# Minibinder design against a tetratricopeptide repeat protein

The target is a tetratricopeptide repeat protein from Acidobacteriota.

Target sequence: MLTQFLEQNPNDAFARYGLAMEYSNLGQTETALQQFSRLLELHPDYTNGYFMAAQTLAKAERNEEARAMLQKGLESARRTGNRHAQSEMQAMLDELS

Starting binder: SEEAKERVVEAVAEIVYREYEREFREAGVGLERVVRALRRLYRAGIEFSFPQFARDVVEEARQ

In silico complex, binder last:
Amino acid sequence: MLTQFLEQNPNDAFARYGLAMEYSNLGQTETALQQFSRLLELHPDYTNGYFMAAQTLAKAERNEEARAMLQKGLESARRTGNRHAQSEMQAMLDELS
Amino acid sequence: SEEAKERVVEAVAEIVYREYEREFREAGVGLERVVRALRRLYRAGIEFSFPQFARDVVEEARQ
């Protein structure tokens, strides 16, 4: 369903975010990360995409990549004024240290 | 189309509902309530995190 919609609507952030989360919840890490990467390429200010991608990476024990993703997400949070996402990502970054 | 967008909202709502099903059931939240909340976010172009969204829906239902 979501993949068919994205074939016709490749720039839809909501659908791509949902698809990435589905793959992440299924444990299909590389497929999920491909969708997060595309989401963030098309929508660099989709702040919670960085946070969820970092959680996906951390679940796969890829902590250096998760830290890098969180740093990009904190930049996005600053650009968009998203204080809640900033707090969540900073806390996760501190935990990974 | 609007029909395709509605099916997308329903699909994402099912993904969220499955992830937090215990919490939603304990709060008396059915899938339709999750669909309605996500439809509003989608139509407004508002991004969200899955866990914060789920907490917000549960909290609203308990009021």
């Amino acid at each position: 369903m979501l993949t068919q919609f994205l074939e016709q609507n490749p720039n839809d952030a909501f659908a791509r975010y949902g698809l990435a989360m589905e793959y992440s919840n299924l444990g299909q890490t590389e497929t999920a990360l491909q969708q997060f990467s595309r989401l963030l390429e098309l929508h660099p200010d989709y702040t919670n995409g960085y946070f969820m991608a970092a959680q996906t990476l951390a679940k796969a024990e890829r902590n250096e990549e998760a830290r890098a993703m969180l740093q990009k997400g904190l930049e996005s949070a600053r650009r968009t004024g998203n204080r809640h996402a900033q707090s969540e990502m900073q806390a996760m970054l501190d935990e990974l240290s | 189309s609007e029909e395709a967008k509605e099916r997308v909202v329903e699909a994402v709502a099912e993904i969220v509902y499955r992830e937090y099903e215990r919490e939603f059931r304990e709060a008396g939240v059915g899938l339709e309530r999750v669909v309605r909340a996500l439809r509003r976010l989608y139509r407004a172009g508002i991004e969200f995190s899955f866990p914060q969204f789920a907490r917000d829906v549960v909290e609203e239902a308990r009021q």

All structures, and all judgments of whether a substitution strengthens or weakens binding, are computed rather than measured.

Trial 1. The E47L variant is predicted to bind far less strongly than the starting design, which remains the baseline. In the binder's loop, E47 lies against target Y46, T47 and N48 and hydrogen bonds to N48 and N82. Leucine keeps only the Y46 contact. Its side chain cannot form hydrogen bonds, which probably makes it a poor match for this polar patch.

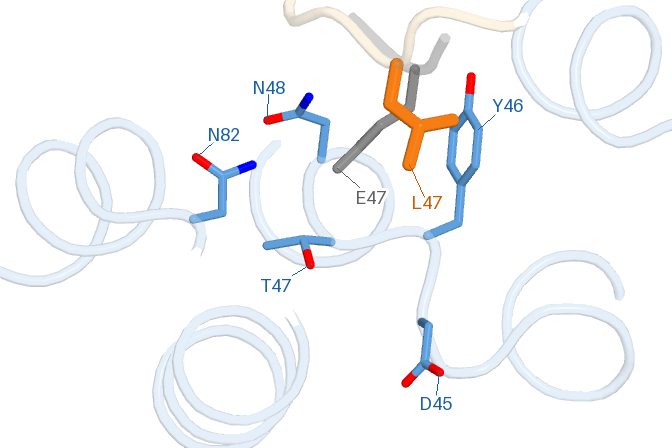
E47L near target Y46, T47, N48 and N82, with the old side chain gray, the new one orange and the target's residues blue. Throughout, dashed lines are the polar contacts of just the one model drawn; the text goes by what most predictions agree on, which may be fewer bonds.

Trial 2. The binder with K5R is expected to bind more avidly than the baseline, and the substitution is carried forward. Both side chains rest on target F5 from the binder's first helix. Elsewhere, binder V9 reaches target F14 and binder S49 hydrogen bonds to target E88, while the bonds to target D12 and N82 disappear. Arginine's flat guanidinium group may suit an aromatic neighbor, but these mixed changes leave the cause uncertain.

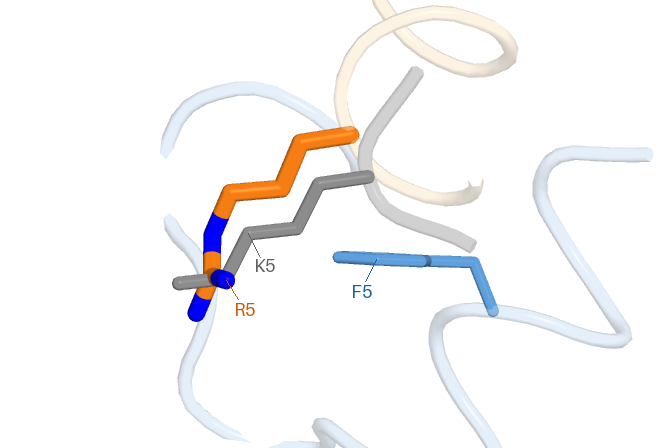
K5R beside target F5.

Trial 3. Swap in F48A and the modelled binder ends up much weaker. The loop residue F48 nestles against target F14 and Y17, and its backbone hydrogen bonds to Y17. Alanine loses that bond and only grazes target Y17 and N48. The ring appears to anchor the loop against an aromatic surface that a methyl group cannot cover.

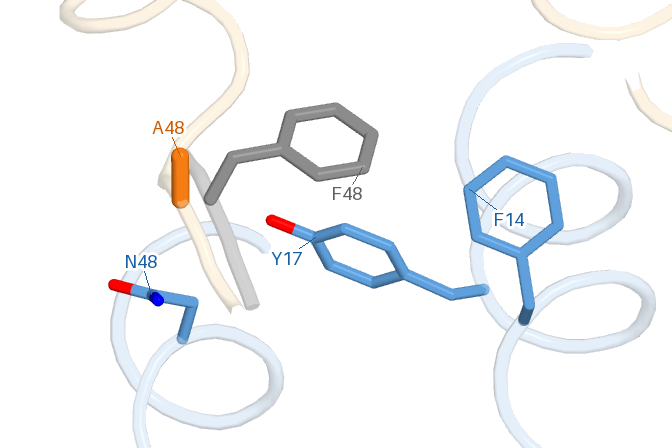
F48A with target F14, Y17 and N48.

Trial 4. If E19Q is engineered into the baseline, the target is predicted to find it a tighter partner, so it joins K5R. In the baseline, E19 in the first helix touches target N25 without the hydrogen bond it made in the starting design. Glutamine makes that bond, and binder I15 gains contact with target M21. A neutral amide can both donate and accept hydrogen bonds, which plausibly suits the asparagine opposite.

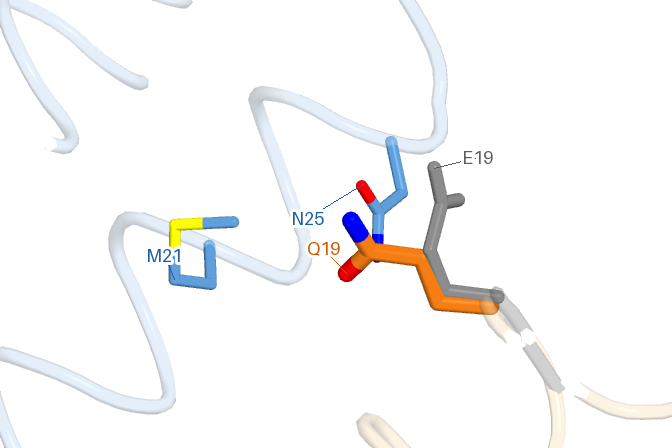
E19Q with target M21 and N25.

Trial 5. With the reversion R5K, the two proteins are predicted to associate less readily, and arginine stays. In this baseline R5 both rests on target F5 and forms a salt bridge with target D12. Lysine keeps only the F5 contact, although binder Y42 and E47 recover their bonds to target D12 and N82. Arginine is thus preferred in two backgrounds, and the salt bridge may contribute in this one.

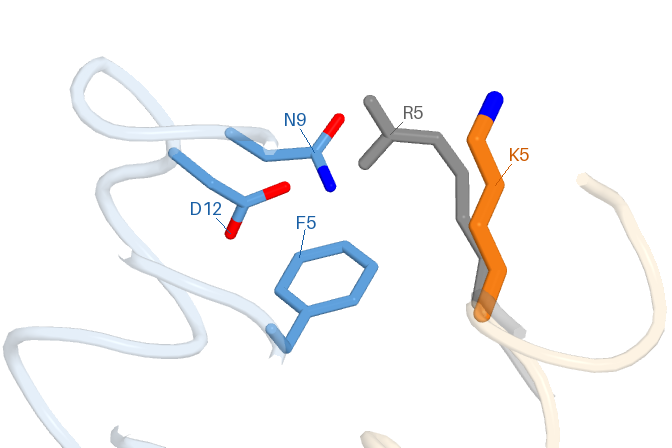
R5K with target F5, N9 and D12.

Trial 6. The F48V variant probably binds far less strongly, according to the prediction. Like alanine, valine makes only glancing contact with target Y17 and N48, giving up the packing on F14 and the backbone bond to Y17. Hydrophobicity alone seems insufficient here, since a short, branched side chain lacks the reach and flat face of phenylalanine.

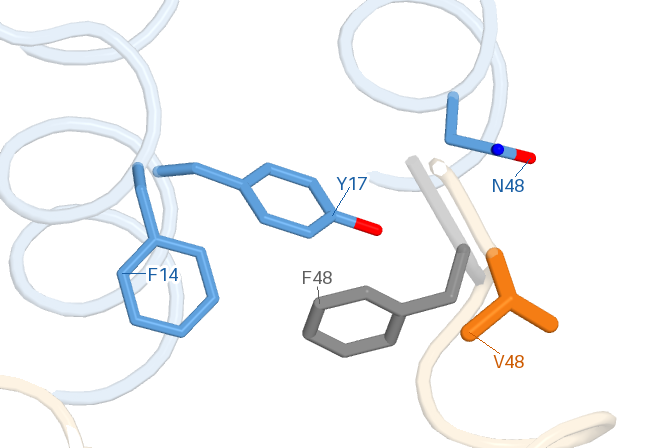
F48V with target F14, Y17 and N48.

Trial 7. The binder with V12M and E47D is expected to bind more avidly, and both substitutions enter the baseline. In the first helix, methionine keeps valine's contacts with target F14 and G18 and trades L2 for Y17. In the loop, the shorter aspartate still touches target Y46 and hydrogen bonds to the N48 side chain and T47 backbone, but releases the N48 backbone. Binder Y42 regains target D12 as R5 loses its salt bridge. Better filling of the aromatic patch and a more compact polar contact are both plausible causes, and neither is tested alone.

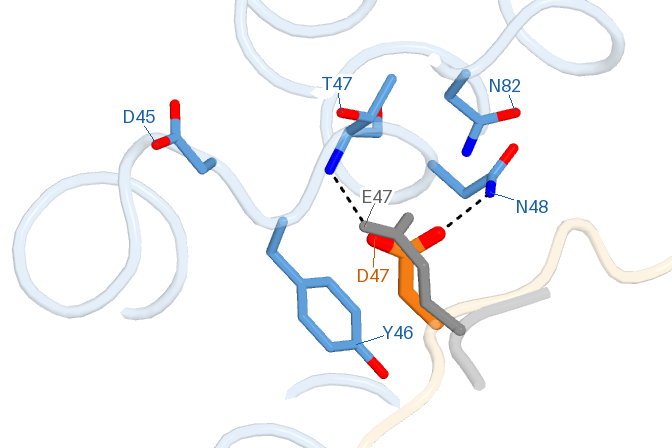
E47D with target D45, Y46, T47, N48 and N82.

Trial 8. Swap in V9F and I15R, both in the first helix, and the modelled binder ends up much weaker. Phenylalanine reaches target F14, which valine only brushes. Arginine forms a salt bridge with target E22 but abandons isoleucine's contact with G18. Binder M12 also loses target Y17, and binder Y42 loses target D12. The new contacts may come at the expense of the existing fit, though either substitution could be responsible.

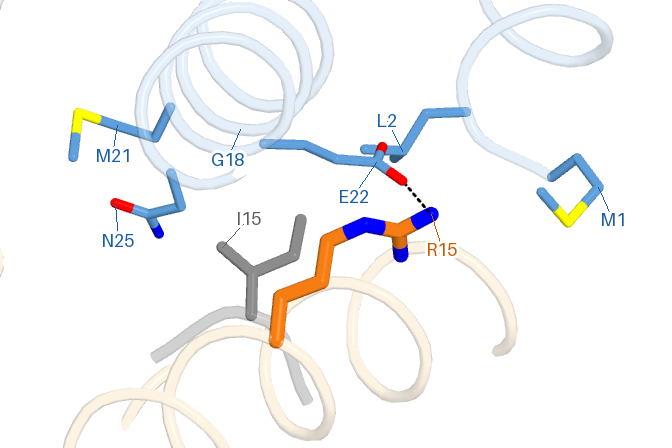
I15R with target G18, M21, E22 and N25.

Trial 9. If R5H and D47N are engineered in together, the target is predicted to find the binder a looser partner. Histidine still rests on target F5. Asparagine keeps a hydrogen bond to target N48, but packs less against it and moves its backbone bond from T47 to N48. Binder Y42 loses target D12. Each substitution removes a full charge, and their effects cannot be separated.

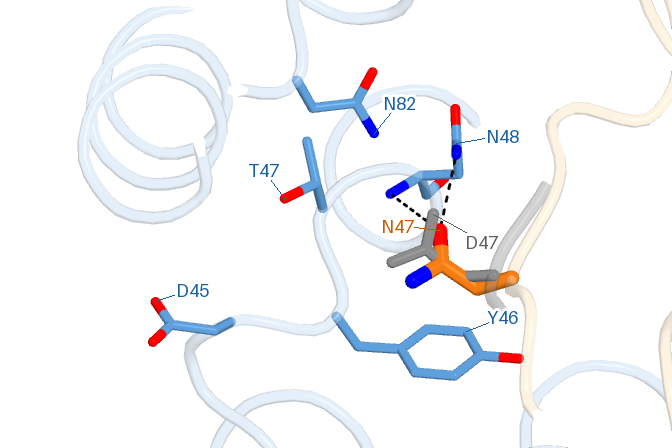
D47N with target Y46, T47, N48 and N82.

Trial 10. With M12F and I15K, association is predicted to be far less favorable. Phenylalanine touches the same target residues as methionine: F14, Y17 and G18. Lysine, like arginine before it, gains a salt bridge to target E22 and loses G18. Isoleucine may be valuable for covering the flat spot that glycine leaves on the target helix, but a rigid ring at binder position 12 could also be the problem.

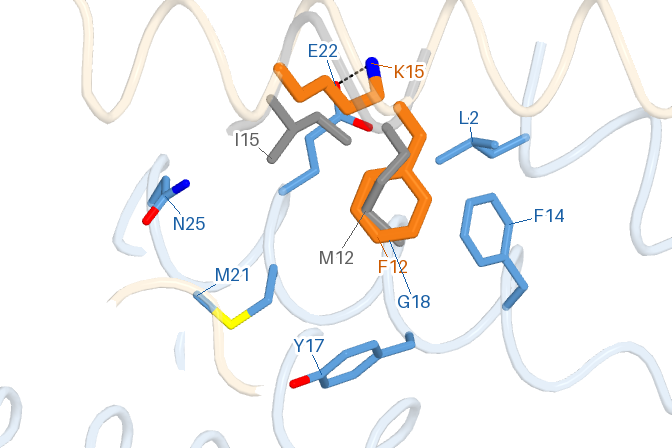
M12F and I15K with target F14, Y17, G18 and E22.

Trial 11. The F48Y variant is predicted to bind far less strongly. Tyrosine preserves the backbone hydrogen bond to target Y17, yet loses phenylalanine's packing against both F14 and Y17. The added hydroxyl may be hard to accommodate, displacing the ring. Together with alanine and valine, this suggests that the site needs a closely fitting nonpolar ring and that the backbone bond is not enough.

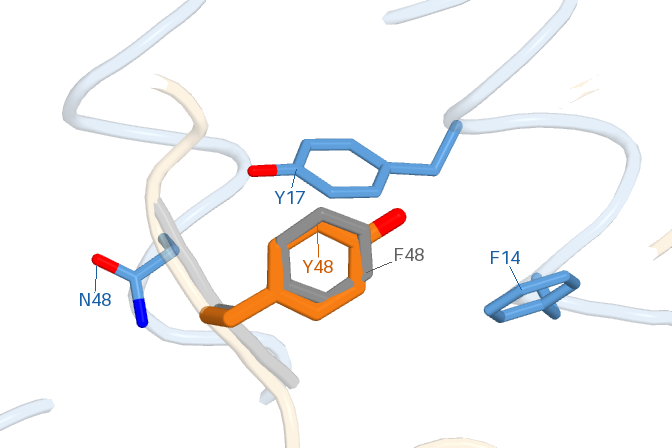
F48Y with target F14, Y17 and N48.

Trial 12. The binder with D47Y is expected to bind much less avidly. Tyrosine touches only target Y46, giving up aspartate's hydrogen bonds to T47 and N48. A new bond from the backbone of binder F48 to target N48 does not appear to compensate. As with leucine, a bulky group seems a poor replacement for a carboxylate that engages this polar patch.

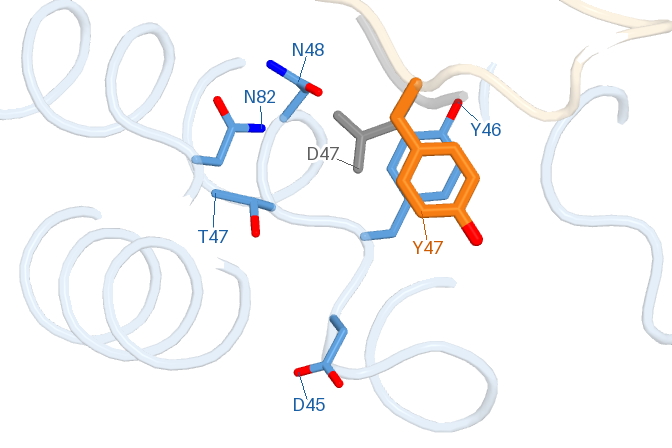
D47Y with target Y46, T47, N48 and N82.

Trial 13. Swap in L38Y and the modelled binder ends up much weaker. From the second helix, leucine and tyrosine both touch target F14. The differences lie elsewhere: binder Q19 and Y42 lose their hydrogen bonds to target N25 and D12, although binder R5 and I15 pick up those partners. This reshuffling suggests that the larger ring disturbs how the helices sit on the target.

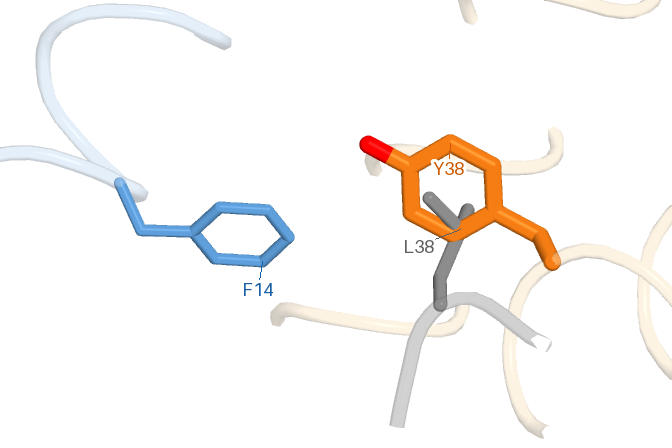
L38Y beside target F14.

Trial 14. If V8Y is engineered in, the target is predicted to find the binder a far looser partner. Valine in the first helix fits among target L2, F5, F14 and A15, whereas tyrosine reaches only L2 and F5. Binder A4 and I15 also lose target F5 and G18, respectively. The pocket is probably too small for the ring, which may prop the helix away.

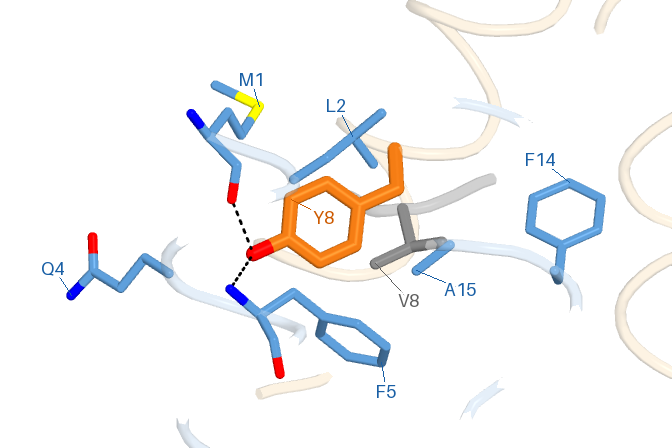
V8Y with target L2, F5, F14 and A15.

Trial 15. With S49W, the proteins are predicted to associate much less readily. The loop serine touches target N48 and F51 and hydrogen bonds to E88. Tryptophan keeps all of this and adds target T47, H84 and A85, but binder Q19 and Y42 lose their bonds to target N25 and D12. Its bulk may shift the whole binder, so a larger local footprint need not mean a better fit.

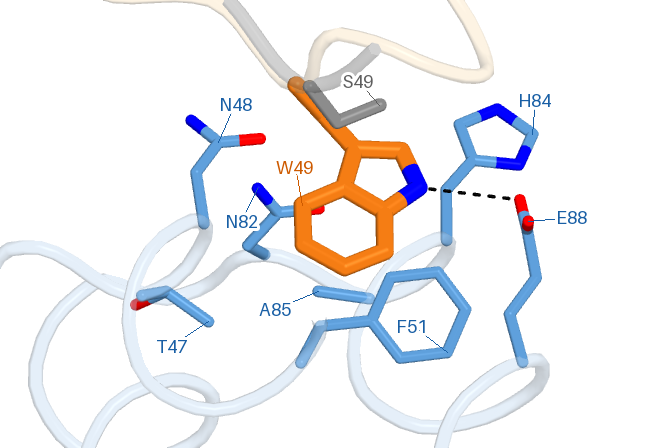
S49W with target T47, N48, F51, H84, A85 and E88, with the old binder laid onto the new pose.

Trial 16. The R5E, P51V variant is predicted to bind far less strongly. Glutamate still touches target F5 but brings a negative charge near target D12. In the third helix, proline sits against target M52, whereas valine only skims F51, M52 and Q55. Binder F50 loses M52 too. Charge repulsion and looser packing could each contribute, and this trial does not distinguish them.

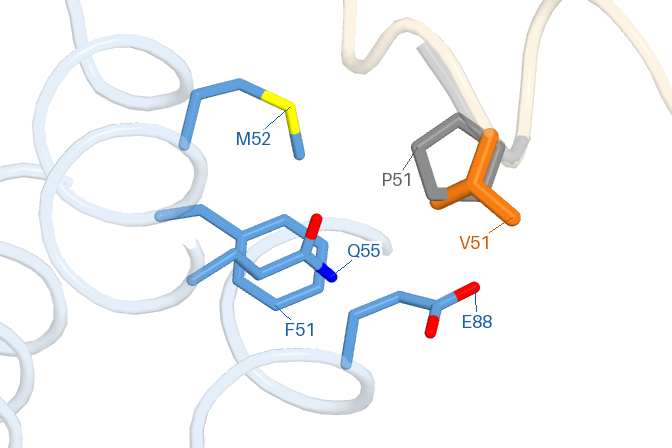
P51V with target F51, M52, Q55 and E88.

Trial 17. The binder with L38F is expected to bind much less avidly. Phenylalanine keeps leucine's contact with target F14, but the hydrogen bonds from binder Q19 and Y42 to target N25 and D12 disappear, as they do with tyrosine. Because both rings behave alike, their bulk or shape is a likelier cause than tyrosine's hydroxyl.

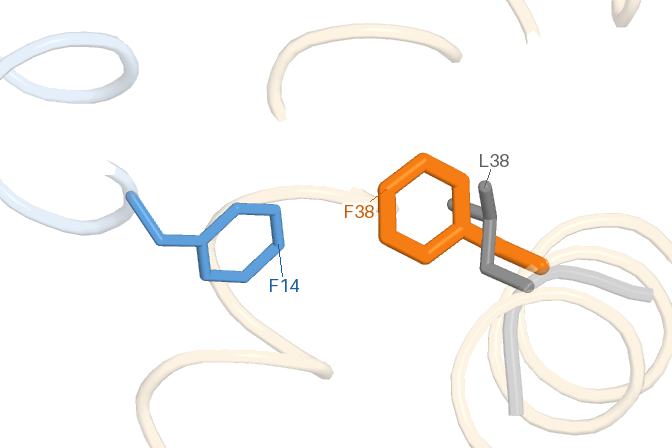
L38F beside target F14, with the old binder laid onto the new pose.

Trial 18. Swap in Y42W and the modelled binder ends up weaker. From the second helix, tyrosine lies against target F14 and D12 and hydrogen bonds to D12. Tryptophan keeps only F14. Tyrosine's hydroxyl probably lets it serve both the aromatic patch and its acidic edge.

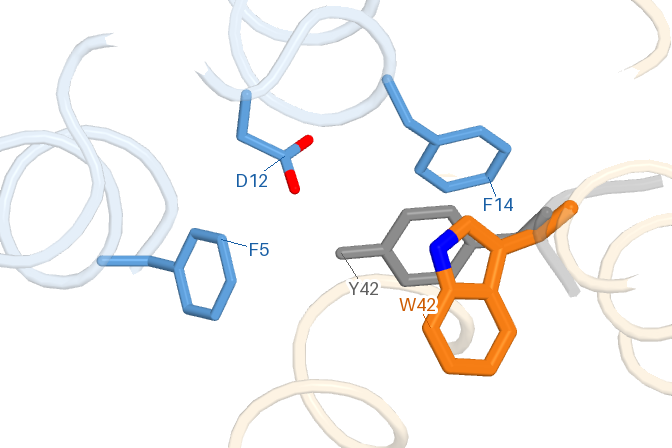
Y42W with target F5, D12 and F14.

The best design is the baseline from trial 7, carrying K5R, V12M, E19Q and E47D. It is predicted to bind far more strongly than the starting design, and its interface is modelled with confidence.

Final binder: SEEARERVVEAMAEIVYRQYEREFREAGVGLERVVRALRRLYRAGIDFSFPQFARDVVEEARQ

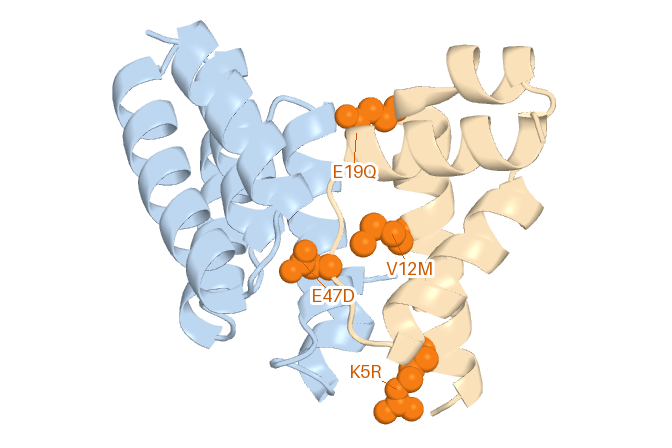
The whole final complex, with the target pale blue, the binder pale orange and the side chains that differ from the start as orange spheres.

The predictions favor a closely fitted nonpolar center around target F14 and Y17. On the binder, this means phenylalanine at 48, a small side chain such as valine at 8, and leucine rather than an aromatic ring at 38. Methionine at 12 and isoleucine at 15 cover target G18, though they are supported only by paired substitutions. Binder F50 and P51 extend the packing to target M52, and R55 pairs with target E88, but none of these is tested alone.

Around that center, the predictions favor arginine at binder position 5 beside target F5, glutamine at 19 facing target N25, and tyrosine at 42 reaching target D12. The binder's loop does best with an acidic residue at 47 that hydrogen bonds to target N48, and with a small serine at 49.

They disfavor extra bulk at binder positions 8, 38 and 49, bulky hydrophobic groups at 47, and every replacement tried for F48. Both variants with a positive charge at 15 also fare poorly despite a salt bridge to target E22, although each carries a second substitution. A new contact is best judged by whether the rest of the interface stays seated.